Interviewer: The target is the DUF2147 domain-containing protein from Mesoflavibacter: MIKHITLLLLFFSLSMSAQDIFGNWQTINDKGEKKSTVKIYEENGVVYGKIIQINDQSKVNALCTKCEGDDNNKPILGLIIIKDAVKDGKYYKGGTILDPQNGNTYKLRLAINDKGQLQVRGYLGFIYSTQYWEKVK

The starting design is an 84-residue minibinder: DEKKFRKFEKKLKKFIEESEKKFNSPETKYQFKEQGEIALEIAKKAKSPEEFKKMFRERMGKYGGDDDIDDIIEELMKFLKKLQ

Backbone model:
Amino acid sequence: MIKHITLLLLFFSLSMSAQDIFGNWQTINDKGEKKSTVKIYEENGVVYGKIIQINDQSKVNALCTKCEGDDNNKPILGLIIIKDAVKDGKYYKGGTILDPQNGNTYKLRLAINDKGQLQVRGYLGFIYSTQYWEKVK
Amino acid sequence: DEKKFRKFEKKLKKFIEESEKKFNSPETKYQFKEQGEIALEIAKKAKSPEEFKKMFRERMGKYGGDDDIDDIIEELMKFLKKLQ
């Protein structure tokens, strides 16, 4: 009887500690203004990110006209822009990030920094960009 | 040798120019431009791929702050291997 309660508490603790990159993240533009909200989630150990909000109301109906393949002409709102990342130590790697503004995809690395921001690194070869997204409270 | 490294410099310049055309997002374009300039500056001074790698690691370590750049160096090694 007491052993069952202990097991339940341990399981509950593990669930709380698994939430490091997952949730809703506020992206910003080059002027520091709010741009979109990206929901980062996991399915069967594979990480995805979906645009769930666009801050500029004039752009909420925009289509990804420069995207290739299955993403061509999809609405940007609801678009899955992070695909196929997996945990690798303190990082999530192995996937891609799509920029709907130019339709290009980049190799991806995700991490949480000491400030609680999501570090989003995109690569083209050995040249990279890093952005910092804030958790949506 | 130096002849092979001069071919590398030409390919690097072409790669940087093409990358800048592809990375025109307002949020990222300056970072790509700055890194391209750094890489081309190093290519003018380096005499070999090994020297380029050493100089690039040193310069990019300062550029990225406290970030782990081993993944960036891994990508550079892939790029250098294409030159044989």
């Amino acid at each position: 009887m007491i052993k069952h309660i202990t097991l339940l508490l341990l399981f509950f603790s593990l669930s709380m500690s698994a939430q490091d990159i997952f949730g809703n993240w506020q992206t910003i533009n080059d002027k520091g203004e709010k741009k979109s909200t990206v929901k980062i989630y996991e399915e069967n150990g594979v990480v995805y990110g979906k645009i769930i909000q666009i801050n500029d109301q004039s752009k909420v109906n925009a289509l990804c006209t420069k995207c290739e393949g299955d993403d061509n002409n999809k609405p940007i709102l609801g678009l899955i822009i992070i695909k196929d990342a997996v945990k690798d130590g303190k990082y999530y790697k192995g996937g891609t990030i799509l920029d709907p503004q130019n339709g290009n995809t980049y190799k991806l690395r995700l991490a949480i920094n000491d400030k609680g921001q999501l570090q989003v690194r995109g690569y083209l070869g050995f040249i990279y960009s890093t952005q910092y997204w804030e958790k949506v409270k | 040798d130096e002849k092979k490294f001069r071919k590398f410099e030409k390919k690097l310049k072409k790669f940087i120019e093409e990358s800048e055309k592809k990375f025109n997002s307002p949020e990222t374009k300056y970072q790509f431009k700055e890194q391209g300039e750094i890489a081309l500056e190093i290519a003018k001074k380096a005499k070999s791929p090994e020297e380029f790698k050493k100089m690039f690691r040193e310069r990019m370590g300062k550029y990225g702050g406290d970030d782990d750049i081993d993944d960036i160096i891994e990508e550079l090694m892939k790029f250098l291997k294409k030159l044989q």

Designer: Every structure and binding outcome here is computed from a model's assessment of the interface, not measured.

Interviewer: The first step makes the binder replacements K22→Y, Q31→E, G64→P and D71→E. What happens?

Designer: The result is far inferior by the score, so the starting design remains the incumbent. Y22 rests on target N104 and L124 but loses the old backbone hydrogen bonds to target N102 and N104. The longer E71 keeps a salt bridge to target R109 while exchanging R121 for K93. P64 makes no lasting contact, and proline may strain its helix, but no single cause is isolated.

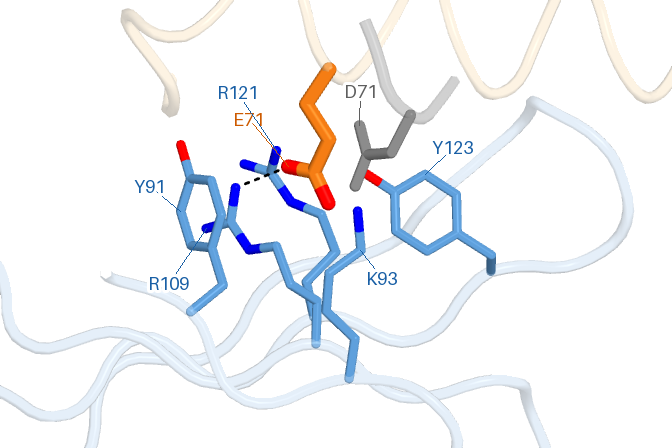
D71→E, with the old side chain gray, the new one orange, and target Y91, K93, R109, R121 and Y123 blue. Throughout, dashed lines are the polar contacts of just the one model drawn; only those that persist from model to model count as bonds in the text.

Interviewer: What about K22→Y, F23→S, E27→R and E75→N?

Designer: The calculation favors this set, and it becomes the incumbent. Binder E27 sits near target D30, acid against acid, whereas R27 forms a salt bridge there, plausibly relieving repulsion. Y22 covers target Y106 and L124, previously covered by binder F23, and hydrogen-bonds to target N104 and the T105 backbone. N75 gives up a salt bridge to target K107 and lies against Y123 and F126. The credit belongs to the set.

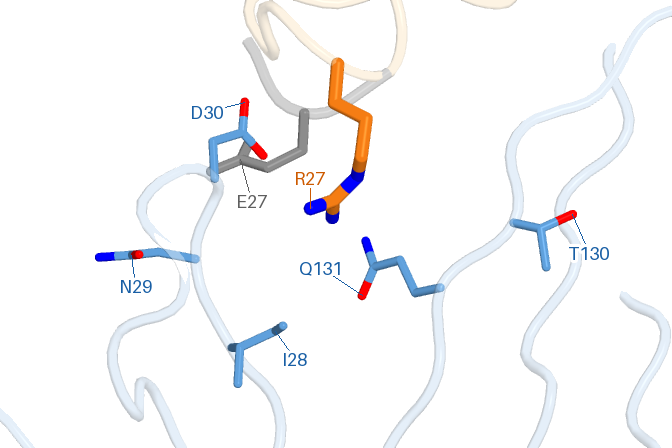
E27→R near target N29, D30 and T130, with the old binder overlaid on the new pose.

Interviewer: On that background, how do I16→L, E18→Y and Q31→E fare?

Designer: They are superior by the score, and all carry forward into the new incumbent. In helix 1, Y18 reaches target L124, where the glutamate has no steady partner. L16 only grazes target I127, and E31 keeps the glutamine's hydrogen bond to target S129. Extra hydrophobic cover from Y18 is a likely explanation, though it is not tested alone.

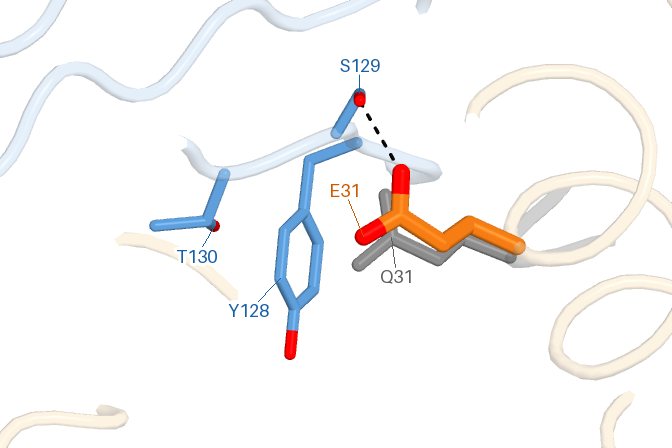
Q31→E beside target Y128, S129 and T130.

Interviewer: And E31→N, F56→E, E74→N and N75→M?

Designer: They are predicted to be very damaging, so the incumbent stays. The binder adopts a different pose. N31 loses target S129, N74 loses a salt bridge to target K93, and M75 lies on target L124 instead of Y123 and F126. E56 hardly reaches target F126, and a carboxylate is probably a poor substitute for a ring against that nonpolar side chain.

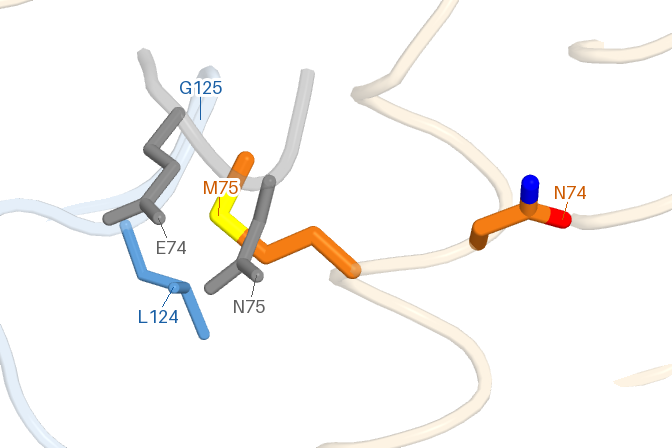
N75→M and E74→N with target L124 and G125, the old binder overlaid on the new pose.

Interviewer: What comes of S23→G, N24→D and N75→E?

Designer: The calculation disfavors them. E75 restores the salt bridge to target K107, and D24 hydrogen-bonds to target N102. However, binder Y22 loses its bond to the target T105 backbone, and binder S25 its bond to target D30. Glycine may loosen this loop enough to outweigh the new contacts.

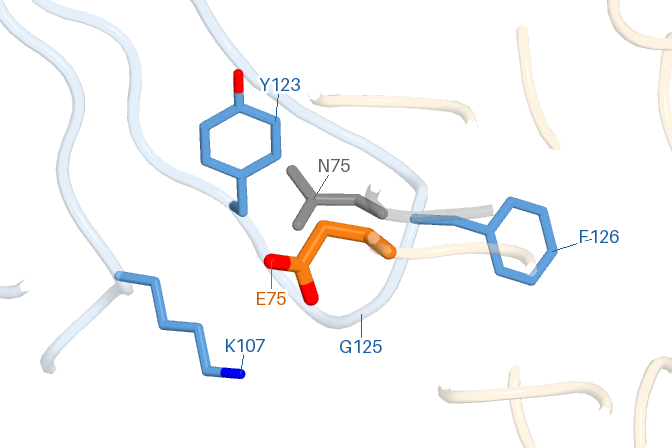
N75→E among target K107, Y123, G125 and F126.

Interviewer: How about R27→M, D68→H, I72→T and N75→T?

Designer: That step is far inferior to the incumbent by the score. H68 leans on target R121, without the aspartate's salt bridge to R109. In helix 4, the smaller T72 leaves target Y123 and Y128 for F126, and T75 also loses Y123. The backbone at binder position 27 bonds to target S129 instead of D30. Lost charge pairing and packing may both contribute.

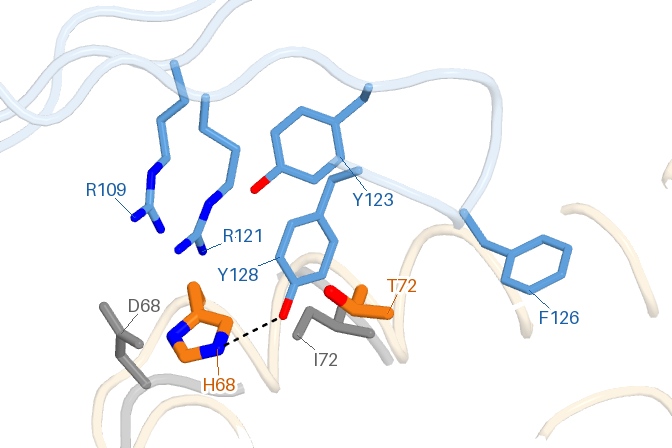
D68→H and I72→T with target R109, R121, Y123, F126 and Y128, the old binder overlaid on the new pose.

Interviewer: Suppose the replacements are S19→F, Y22→Q, N24→H and R27→E.

Designer: They are strongly disfavored by the calculation. Q22 only brushes target L124, whereas the tyrosine spans N104, Y106 and L124. E27 again puts an acid beside target D30, and binder F15 comes off target L124, F126 and I127. F19 settles on target L124 and H24 bonds to target N104 and Y106, apparently without compensating.

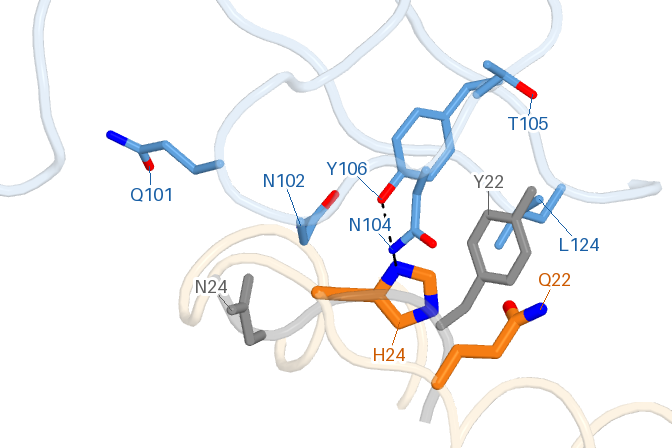
Y22→Q and N24→H near target N102, N104, Y106 and L124.

Interviewer: What do F15→L, Y22→W, F56→E and D66→Q do?

Designer: They are predicted to do substantial damage. W22 retains the tyrosine's packing but lacks its bond to the target T105 backbone, and L15 keeps most of the phenylalanine's partners. The clearer losses are E56 leaving target F126 and Q66 giving up a salt bridge to target R121, so this says little about tryptophan alone.

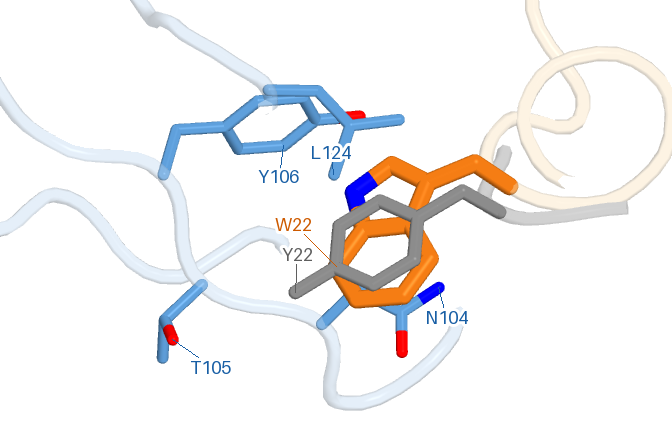
Y22→W beside target N104, T105, Y106 and L124.

Interviewer: And S19→A, M55→I and I69→P?

Designer: These are predicted to be tolerated, with about the same result as the incumbent, which is retained. A19 skims target L124 and I127 just as serine does. Binder positions 55 and 69 have no lasting target contact before or after, which probably explains the indifference.

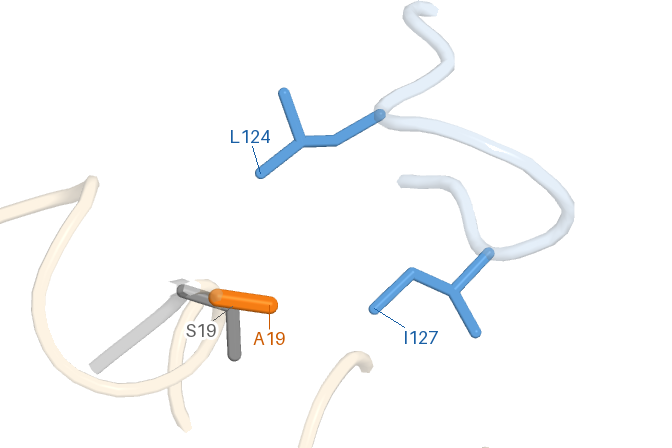
S19→A near target L124 and I127.

Interviewer: How does the step with L16→I, F32→Y, F56→Y and E74→I turn out?

Designer: By the score it is much inferior. In helix 2, Y32 keeps target I127 and Y128 and picks up S129, but leaves Y106 and L124. Y56 still meets target F126, while I74 cannot form the salt bridge to target K93. The added hydroxyls may fit poorly in nonpolar surroundings, though the lost charge could matter as much.

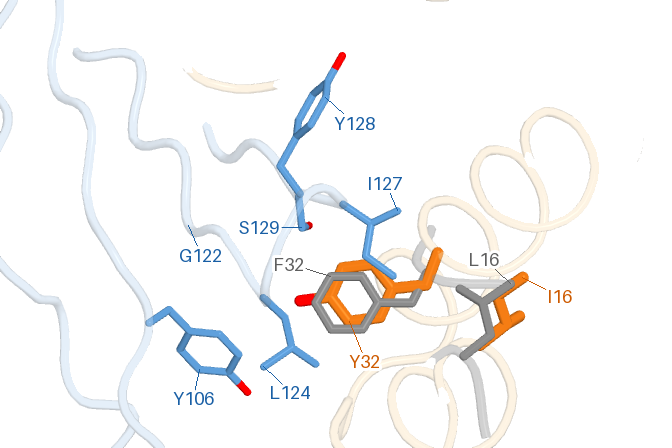
F32→Y and L16→I with target Y106, L124, I127, Y128 and S129.

Interviewer: What about E9→K, T28→I, D71→E and L80→F?

Designer: This combination is disfavored by the calculation. I28 still touches target S129 but lacks threonine's hydroxyl and loses the hydrogen bond. E71 bridges to target K93 and R109, dropping the R121 bridge and the Y123 hydrogen bond, while binder E74 loses K93. The longer acid may compete with its neighbor. K9 and F80 make no steady target contact.

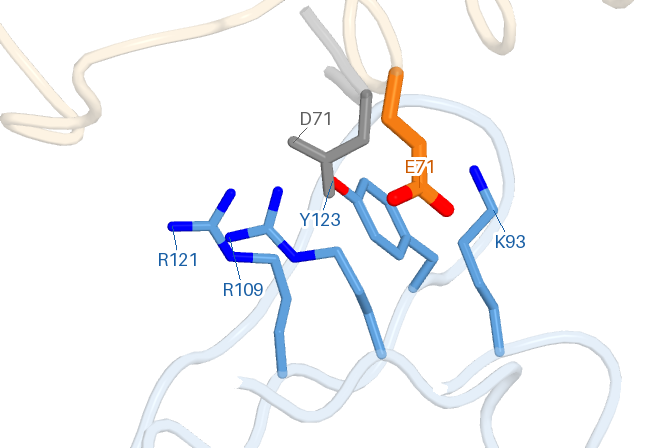
D71→E among target K93, R109, R121 and Y123.

Interviewer: Take S25→D, E31→Y, Q35→V and L76→I.

Designer: They are predicted to be severely damaging. The model cannot place this variant reliably, so its contacts offer no explanation. In the incumbent, S25, E31 and Q35 hydrogen-bond to target D30, S129 and the Y128 backbone respectively, and L76 meets target F126. The replacements may disturb any of these.

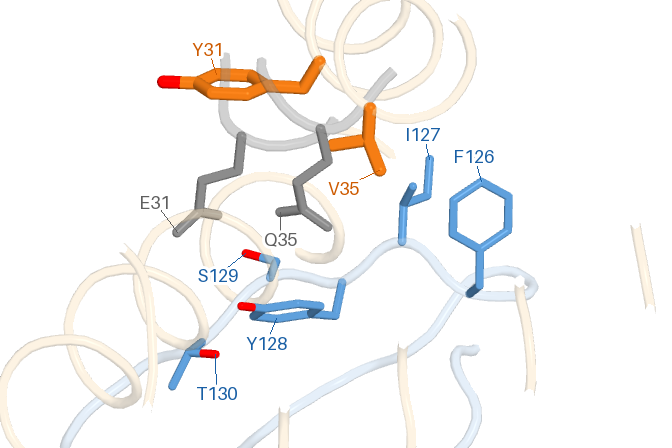
Q35→V and E31→Y near target I127, Y128 and S129, with the variant overlaid on the incumbent's pose.

Interviewer: What follows from L16→N, M60→L and D71→L?

Designer: The calculation strongly disfavors them. Leucine resembles aspartate in shape but has no charge, and L71 loses the salt bridges to target R109 and R121 and the hydrogen bond to Y123. Binder D66 and E74 lose their bridges too, suggesting that the whole acidic stretch disengages. L60 scarcely reaches target Y128, and N16 has no steady partner.

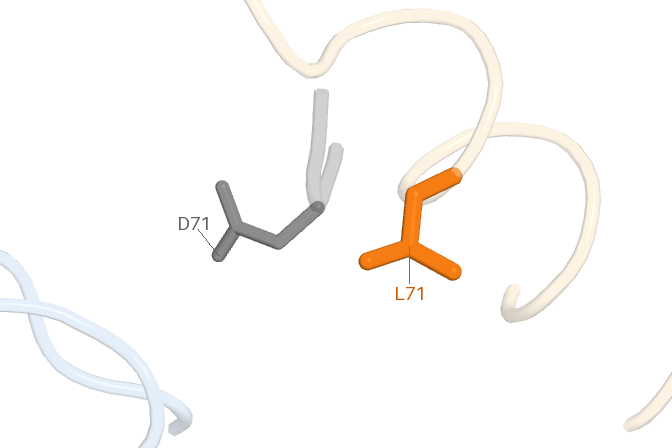
D71→L with the old binder overlaid on the new pose and no target residue near enough to draw.

Interviewer: And F15→L, Y22→L, E31→L and F56→Q?

Designer: The variant is far inferior by the score. Its pose changes: L15 and Q56 only graze target F126, L22 loses hold of the target, and L31 lies on target I127 instead of bonding to S129. Removing these rings together probably leaves too little surface to hold the original arrangement.

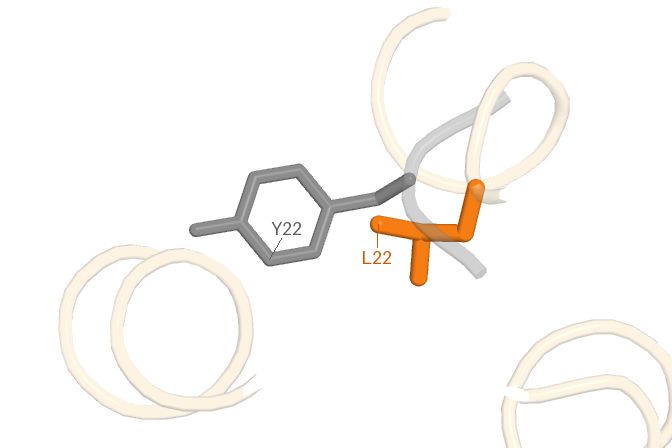
Y22→L with the old binder overlaid on the new pose and no target residue within drawing distance.

Interviewer: How do N24→D, D68→E and E74→K compare?

Designer: They are heavily disfavored by the calculation. D24 again bonds to target N102, but E68 pairs with target R121 instead of contacting Y91 and R109, and binder D66 loses its own bridge to R121. K74 reverses the charge that pairs with target K93. Both the sign and the reach of these side chains may matter.

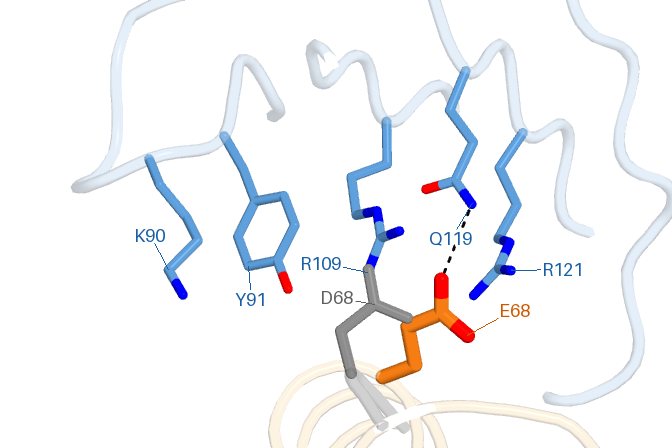
D68→E near target Y91, R109 and R121.

Interviewer: What happens with S23→T, A39→Y, D68→Y and E74→Y?

Designer: The predicted damage is large. Y39 gains a hydrogen bond to the target F126 backbone and packing on I127, but binder F56 and M60 lose target F126 and Y128 respectively, perhaps crowded out by the larger ring. Y68 and Y74 forfeit the salt bridges to target R109 and K93, while T23 remains peripheral.

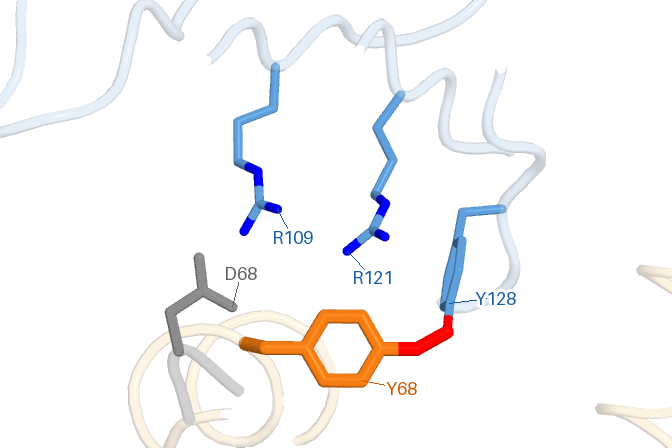
D68→Y with target R109, R121 and Y128, the old binder overlaid on the new pose.

Interviewer: And F15→Y, E31→S, D68→Q and D71→Q?

Designer: This step is much inferior by the score. No dependable pose emerges, so the cause is uncertain. The glutamines remove charges that pair with target R109 and R121 in the incumbent, and Y15 adds a hydroxyl to a ring lying along target L124 to I127.

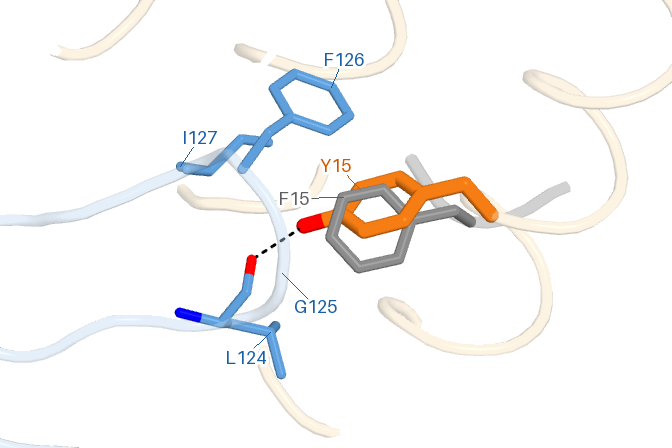
F15→Y with target L124, G125, F126 and I127.

Interviewer: Which design is best overall?

Designer: The incumbent from the third step, carrying I16→L, E18→Y, K22→Y, F23→S, E27→R, Q31→E and E75→N. It is far superior to the start by the score, and its interface is predicted with confidence.

Its sequence is: DEKKFRKFEKKLKKFLEYSEKYSNSPRTKYEFKEQGEIALEIAKKAKSPEEFKKMFRERMGKYGGDDDIDDIIENLMKFLKKLQ

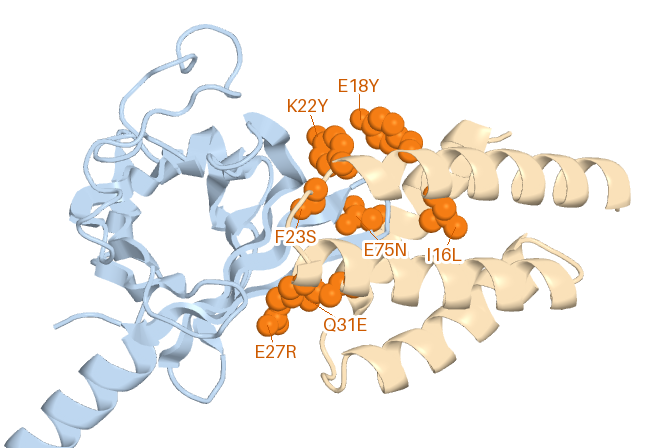
The whole final complex, with the target pale blue, the binder pale orange, and side chains that differ from the start as orange spheres.

Interviewer: What does this target want from a binder?

Designer: The replacements come in groups, so individual preferences are inferred. The predictions favor a nonpolar cradle around target L124, F126, I127 and Y128. Binder F15, F32, F56 and F79 supply the rings, supported by L12, M60, I72, L76 and a small A39. Tyrosines at binder positions 18 and 22 extend the cover over target L124, with Y22 also reaching N104, T105 and Y106.

Beside that patch, they favor acids at binder positions 66, 68, 71 and 74 facing target R121, R109 and K93, with the shorter aspartate at 68 and 71. Polar binder residues T28, E31 and Q35 hydrogen-bond to target S129 and the Y128 backbone, while binder S25 and R27 suit target D30.

The predictions argue against an acid at binder position 27, shrinking the central rings or making them polar, bulk at position 39, and neutralizing or reversing the acidic stretch. Variants that gain a peripheral hydrogen bond while losing that packing or charge pairing are still predicted to bind less well.